# Reading the interface of a minibinder against XisI

This site on the XisI protein from Bacteroidota poses a mixed chemical problem: a binder must cover hydrophobic side chains while accommodating the charges and polar loops beside them. The structures and binding effects described here all come from computation rather than measurement.

Target sequence: MDKITQYQQIILALLQEYAAIKKTLTPGITSQLLIDRENHHYQLLSIGWHNNRFTYTIAFHFDIIDGKIWIQQNNTDALIADELVEKGVSREDIVLGFVPEKAREYSGYGMG

Starting minibinder, 93 residues: PSPAERAWQQGVKRAAGRLLERMMQAVTQLANAGRPGEMPAEIDEILAEGERIAVAELSRKHGKPPDVVRAAFRRQAAKVIKLVREVVEDYLQ

Co-folded model of the target and the binder:
Amino acid sequence: MDKITQYQQIILALLQEYAAIKKTLTPGITSQLLIDRENHHYQLLSIGWHNNRFTYTIAFHFDIIDGKIWIQQNNTDALIADELVEKGVSREDIVLGFVPEKAREYSGYGMG
Amino acid sequence: PSPAERAWQQGVKRAAGRLLERMMQAVTQLANAGRPGEMPAEIDEILAEGERIAVAELSRKHGKPPDVVRAAFRRQAAKVIKLVREVVEDYLQ
């Protein structure tokens, strides 16, 4: 299995795990997996009404760009990069996209 | 440096990297909520939690006294906090 296919499978498994958890947490809020397999854009969206507040939040946004997983958004308290490493992603192939380039040197992950 | 020394240094850097990740998550969440340029109120709590975790895990894994781990972590954390503050200040431009 090539690296990009392996990374895609890891991302999808991770998002499905979080979708299952969020489904049970908040009435009125649903989770949607928004997947563009061809261009490698992977999102988990929380959407809906709860307690007269409308939620529209991208919990996670991953891209695969040039063989690397970019974490473009993480609106949770999870250390999602560590979870990718635990699932077999090399640290140099992870980029904290929500961290400015000038600070990525200190992340312990790839620079992009 | 020995393989053990490299593993120790790498462990401290990874702990500081986790700190950077958590702090930037909080900064980004505020920016997305229409509050760019604000330092998250939970920054000190994130730092304290990161230190407790790093001290516990690295002292056990590398056989270092907790005070040695704490000092090493704090040196890297100071760099992280400086970078996070610079990012927050850049929103005020």

Each mutant is compared with the parent sequence, meaning the best design so far. Every change is made in the binder.

## The binding face of helix 1

If we swap in R14->Y, is the binder predicted to hold the target any differently?

Result: Yes, its modelled hold loosens. Tyrosine still touches target R91 and removes a close pairing of positive charges. That looks helpful, so the contacts do not explain the loss.

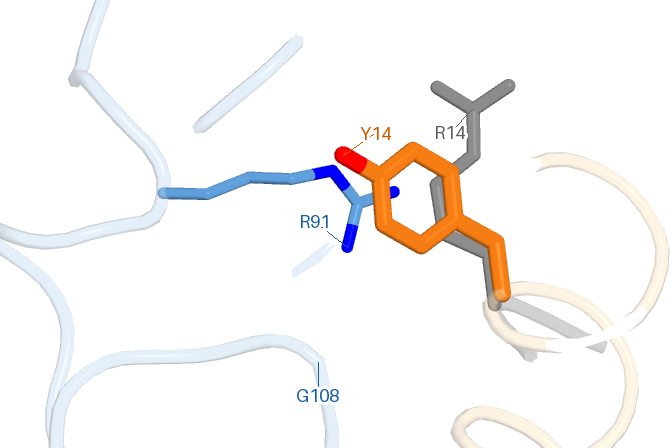
R14->Y beside target R91 and G108, with the old side chain gray, the new one orange and target residues blue. Throughout, dashed lines are the polar contacts of just the one model drawn; the discussion ignores those that don't recur across predictions.

Should I expect Q25->W to leave binding intact or alter it?

Result: Expect it to worsen. Binder Q25 hydrogen-bonds to the backbone of target T76 and A78 and lies against N74 and F98. Tryptophan meets target Q73, N74 and N75, apparently giving up the hydrogen bonds and F98 for too little in return.

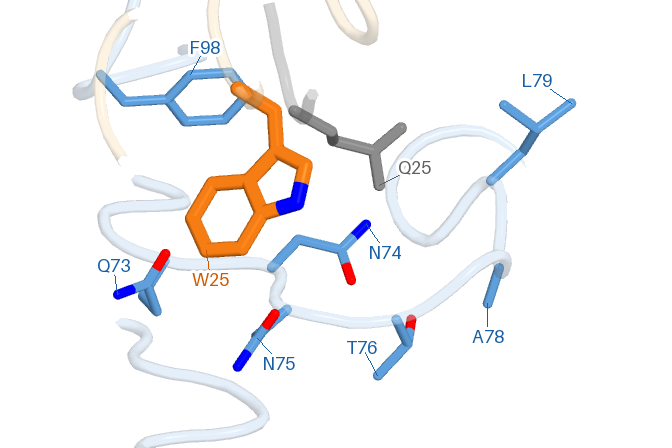
Q25->W among target Q73, N74, N75, T76, A78 and F98.

Is E21->M predicted to strengthen or weaken binding?

Result: Neither; predicted binding stays about the same. Methionine keeps target L79 and L96 and adds A81 and Y109. Nearby hydrogen bonds form, but binder M24 leaves target P100, so gains and losses may cancel.

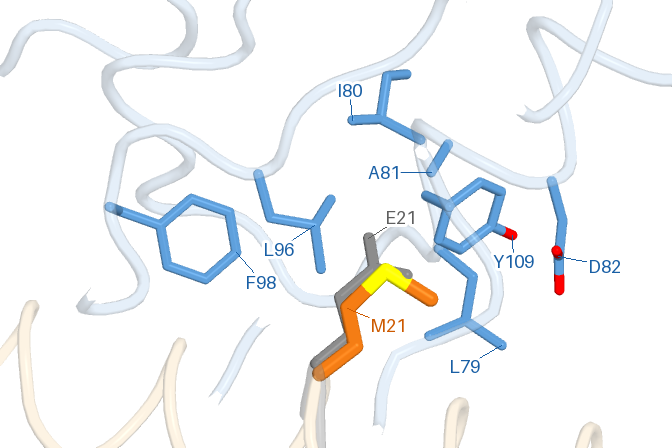
E21->M near target L79, A81, L96 and Y109.

Does the L20->I mutant gain or lose predicted affinity?

Result: It loses predicted affinity. Leucine fits against A103, Y106 and S107 on a target helix, whereas isoleucine meets V99 and Y106. Branching closer to the backbone may suit this surface less well, although contacts also shift elsewhere.

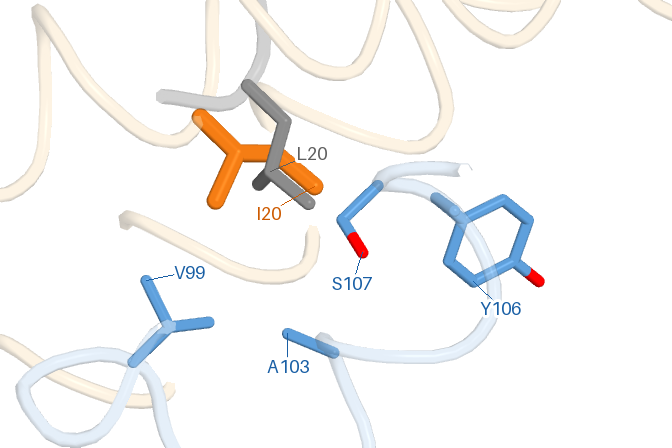
L20->I with target V99, A103, Y106 and S107.

## Helix 3 and target K102

Would swapping in D90->E alter the binder's computed hold?

Result: Not really; it is predicted to hold as before. Either acid forms a salt bridge with target K102, so the extra length seems to add nothing.

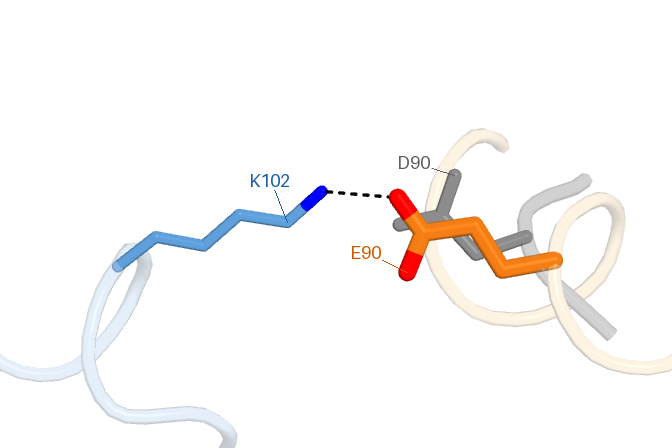
D90->E opposite target K102.

## Helix 1 along the target's N75 to L79 loop

Should I expect Q29->M to leave binding as it is?

Result: Yes, predicted binding stays intact. Methionine rests against target N75 as glutamine does, suggesting that this contact needs no amide.

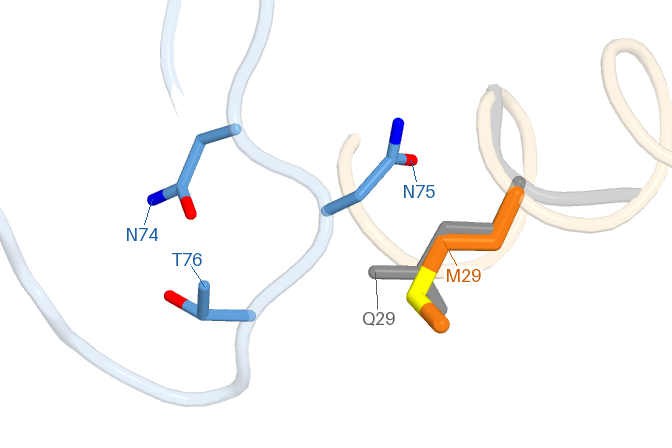
Q29->M alongside target N74, N75 and T76.

Is Q25->M predicted to make binding stronger or weaker?

Result: Stronger, by prediction, and the change enters the parent sequence. Methionine gives up glutamine's hydrogen bonds but keeps target F98 and adds D77, while binder Q29 bonds to the backbone of target T76. A flexible hydrophobic chain may fit where bulky tryptophan cannot.

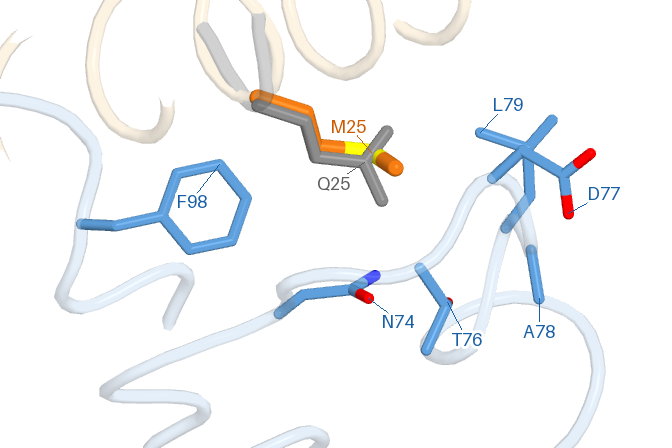
Q25->M amid target T76, D77, A78 and F98.

Does Q29->N raise or lower computed affinity?

Result: Neither; computed affinity is essentially unchanged. The shorter amide keeps the hydrogen bond to the backbone of target N74 and trades the T76 bond for one to N75, apparently an even exchange.

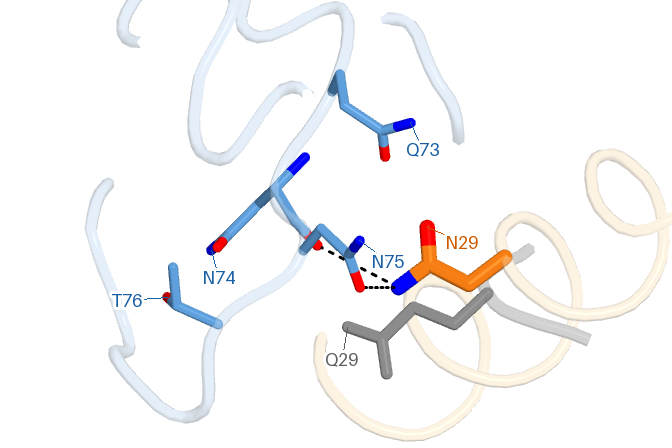
Q29->N next to target Q73, N74, N75 and T76.

With E21->F swapped in, does the modelled binder hold on differently?

Result: Yes, it is predicted to lose hold. The ring adds target A81 and F98 to L79 and L96. However, binder R18, R22 and T28 lose contacts with target L79, D77 and F98, respectively. A rigid ring may disturb its neighbours more than methionine does.

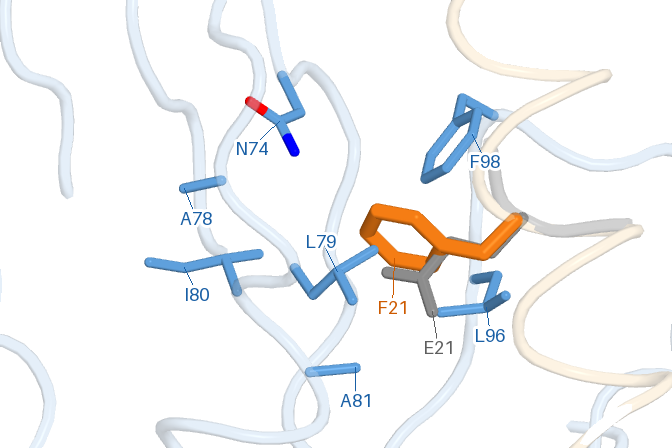
E21->F among target L79, A81, L96 and F98.

Should I expect R22->A to preserve binding or shift it?

Result: Expect a shift for the worse. Arginine lies along target L79 and hydrogen-bonds to the D77 backbone, while alanine only grazes L79. Binder R18 also loses its salt bridge to target D82, so the long side chain may support this whole patch.

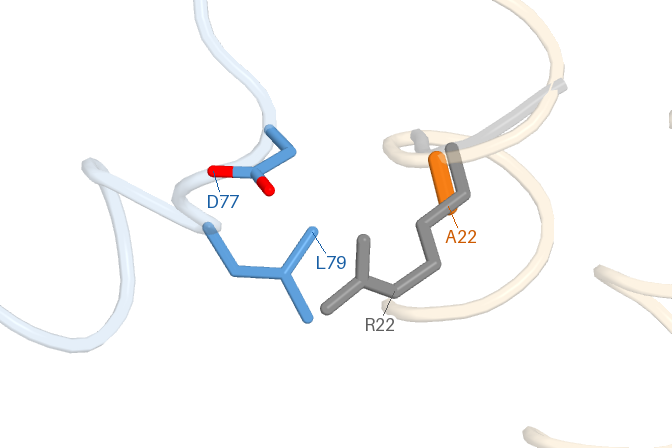
R22->A facing target D77 and L79.

## Around target Y106 and K102

Is K13->F predicted to strengthen or weaken binding?

Result: It is predicted to strengthen it, and F13 joins the parent sequence. Lysine at this helix 1 position has no lasting partner, whereas phenylalanine reaches target Y106 and G108. Binder K79 also meets Y106, and covering that aromatic surface plausibly explains the gain.

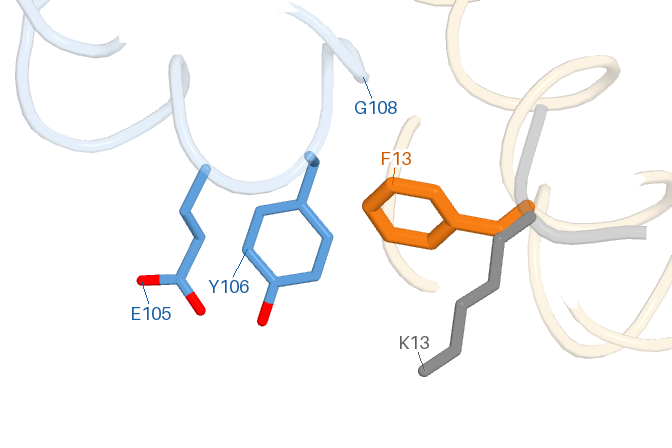
K13->F near target E105, Y106 and G108.

Does the D90->N mutant gain or lose modelled affinity?

Result: Neither; modelled affinity stays level. The neutral amide loses the salt bridge to target K102 and finds no replacement, which suggests that the bridge contributes little.

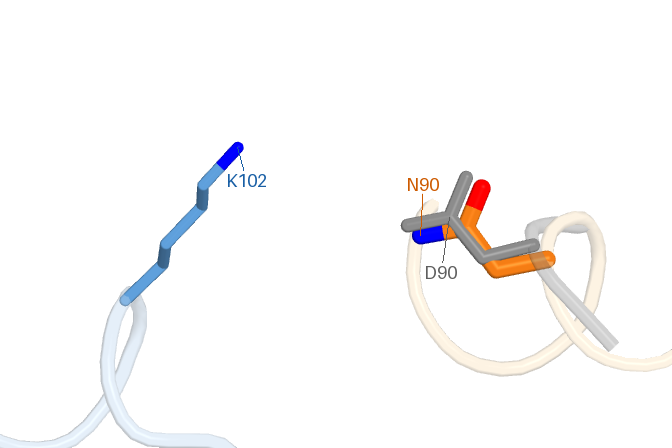
D90->N with target K102.

If we introduce G17->A, is the predicted hold any different?

Result: Not really; the prediction is much as before. Glycine in helix 1 only skims target Y106 and S107. The added methyl settles against S107, but binder T28 loses target F98, perhaps offsetting any benefit.

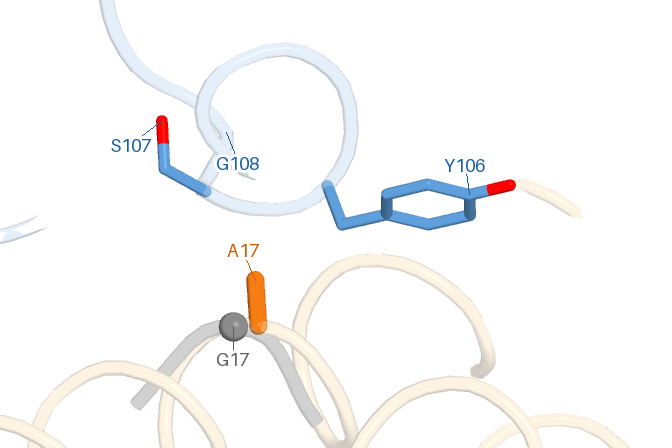
G17->A beside target Y106, S107 and G108.

## Helix 2 and the patch around target L79

Should I expect G50->R to leave binding intact or alter it?

Result: Expect it to improve, and R50 is carried forward. Glycine in helix 2 makes no stable target contact, and arginine merely brushes target L79. Binder R18 gains packing against target D82, so the benefit may be indirect, possibly helped by a steadier helix.

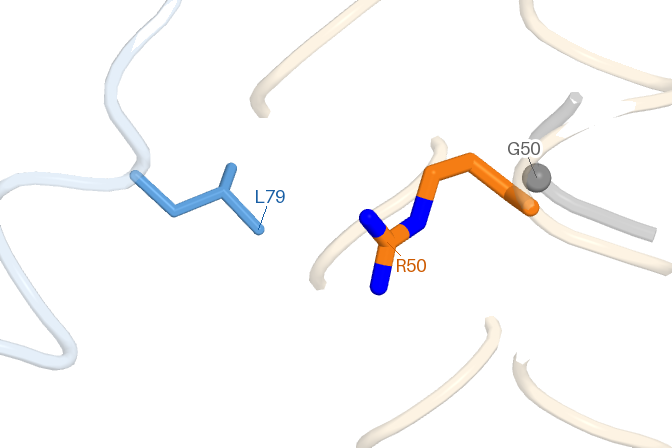
G50->R with target L79.

Is R18->Q predicted to tighten or loosen binding?

Result: It is predicted to loosen it. In helix 1, glutamine keeps target L79 but reduces the D82 salt bridge to a hydrogen bond. That charge pair seems to outweigh any repulsion from target R91.

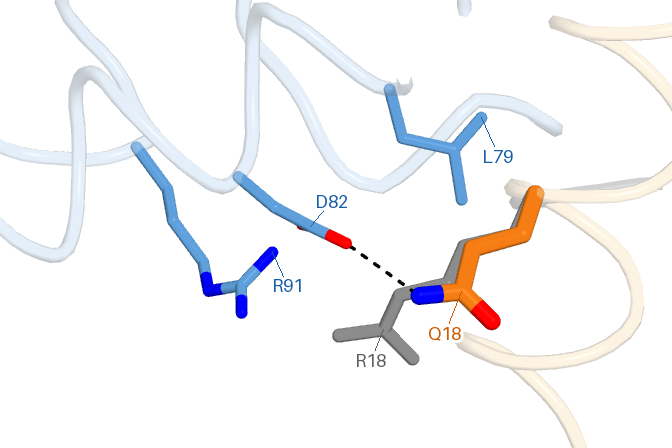
R18->Q among target L79, D82 and R91.

## The rim of the interface and beyond

Does A41->V add to or subtract from predicted affinity?

Result: Neither; predicted affinity is about the same. Alanine and valine alike lack a persistent target contact at this helix 2 position.

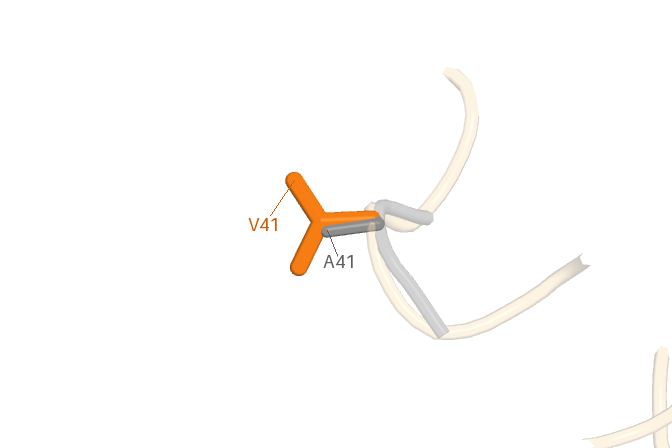
A41->V, with no target residue close enough to draw.

If we swap D90->E into the present parent sequence, does its computed hold differ?

Result: Not really; computed binding holds steady. This time glutamate loses the salt bridge to target K102, again suggesting that the pairing is dispensable.

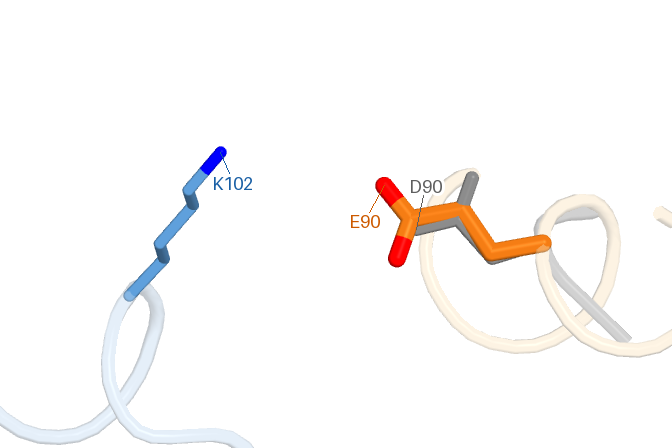
D90->E shown with target K102.

Should I expect A26->K to leave binding alone or affect it?

Result: Expect better binding, and K26 is kept. Neither residue steadily touches the target from this helix 1 position. Binder L20, E21 and V80 gain target V99, F98 and Y106, respectively, while other contacts lapse, including binder V87 with target P100. The interface may settle differently, but the contacts give no clear cause.

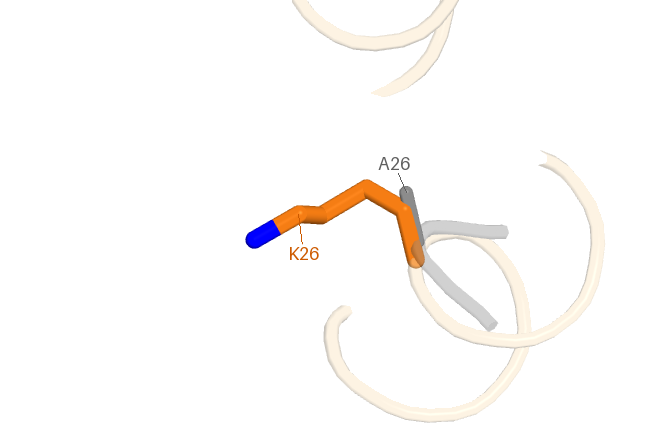
A26->K, with no target residue within drawing range.

## The whole interface

The best design carries K13->F/Q25->M/A26->K/G50->R. Its predicted binding is far better than that of the start, and its interface is modelled with confidence.

Final sequence: PSPAERAWQQGVFRAAGRLLERMMMKVTQLANAGRPGEMPAEIDEILAERERIAVAELSRKHGKPPDVVRAAFRRQAAKVIKLVREVVEDYLQ

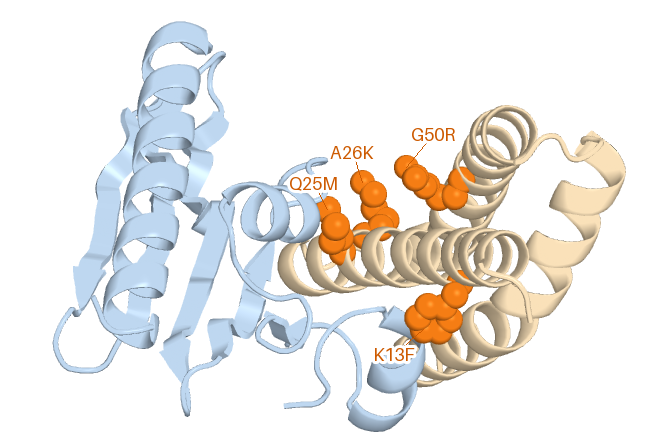
The final complex, with the target pale blue, the binder pale orange and side chains that differ from the start as orange spheres.

The predictions favor an interface carried by binder helix 1. Its hydrophobic side wants an aromatic ring at 13 against target Y106, leucine at 20 against the same target helix, and flexible methionine at 25, which joins binder M24 on target F98. Its charged side wants arginine at 18 for target D82 and at 22 for target L79. Binder R14, K26 and R50 are also favored, for less certain reasons.

Binder positions 29 and 90 tolerate the alternatives tried, and 21 accepts glutamate or methionine. The predictions argue against bulky rings at 14, 21 and 25, isoleucine at 20, and shorter, neutral replacements for the arginines at 18 and 22.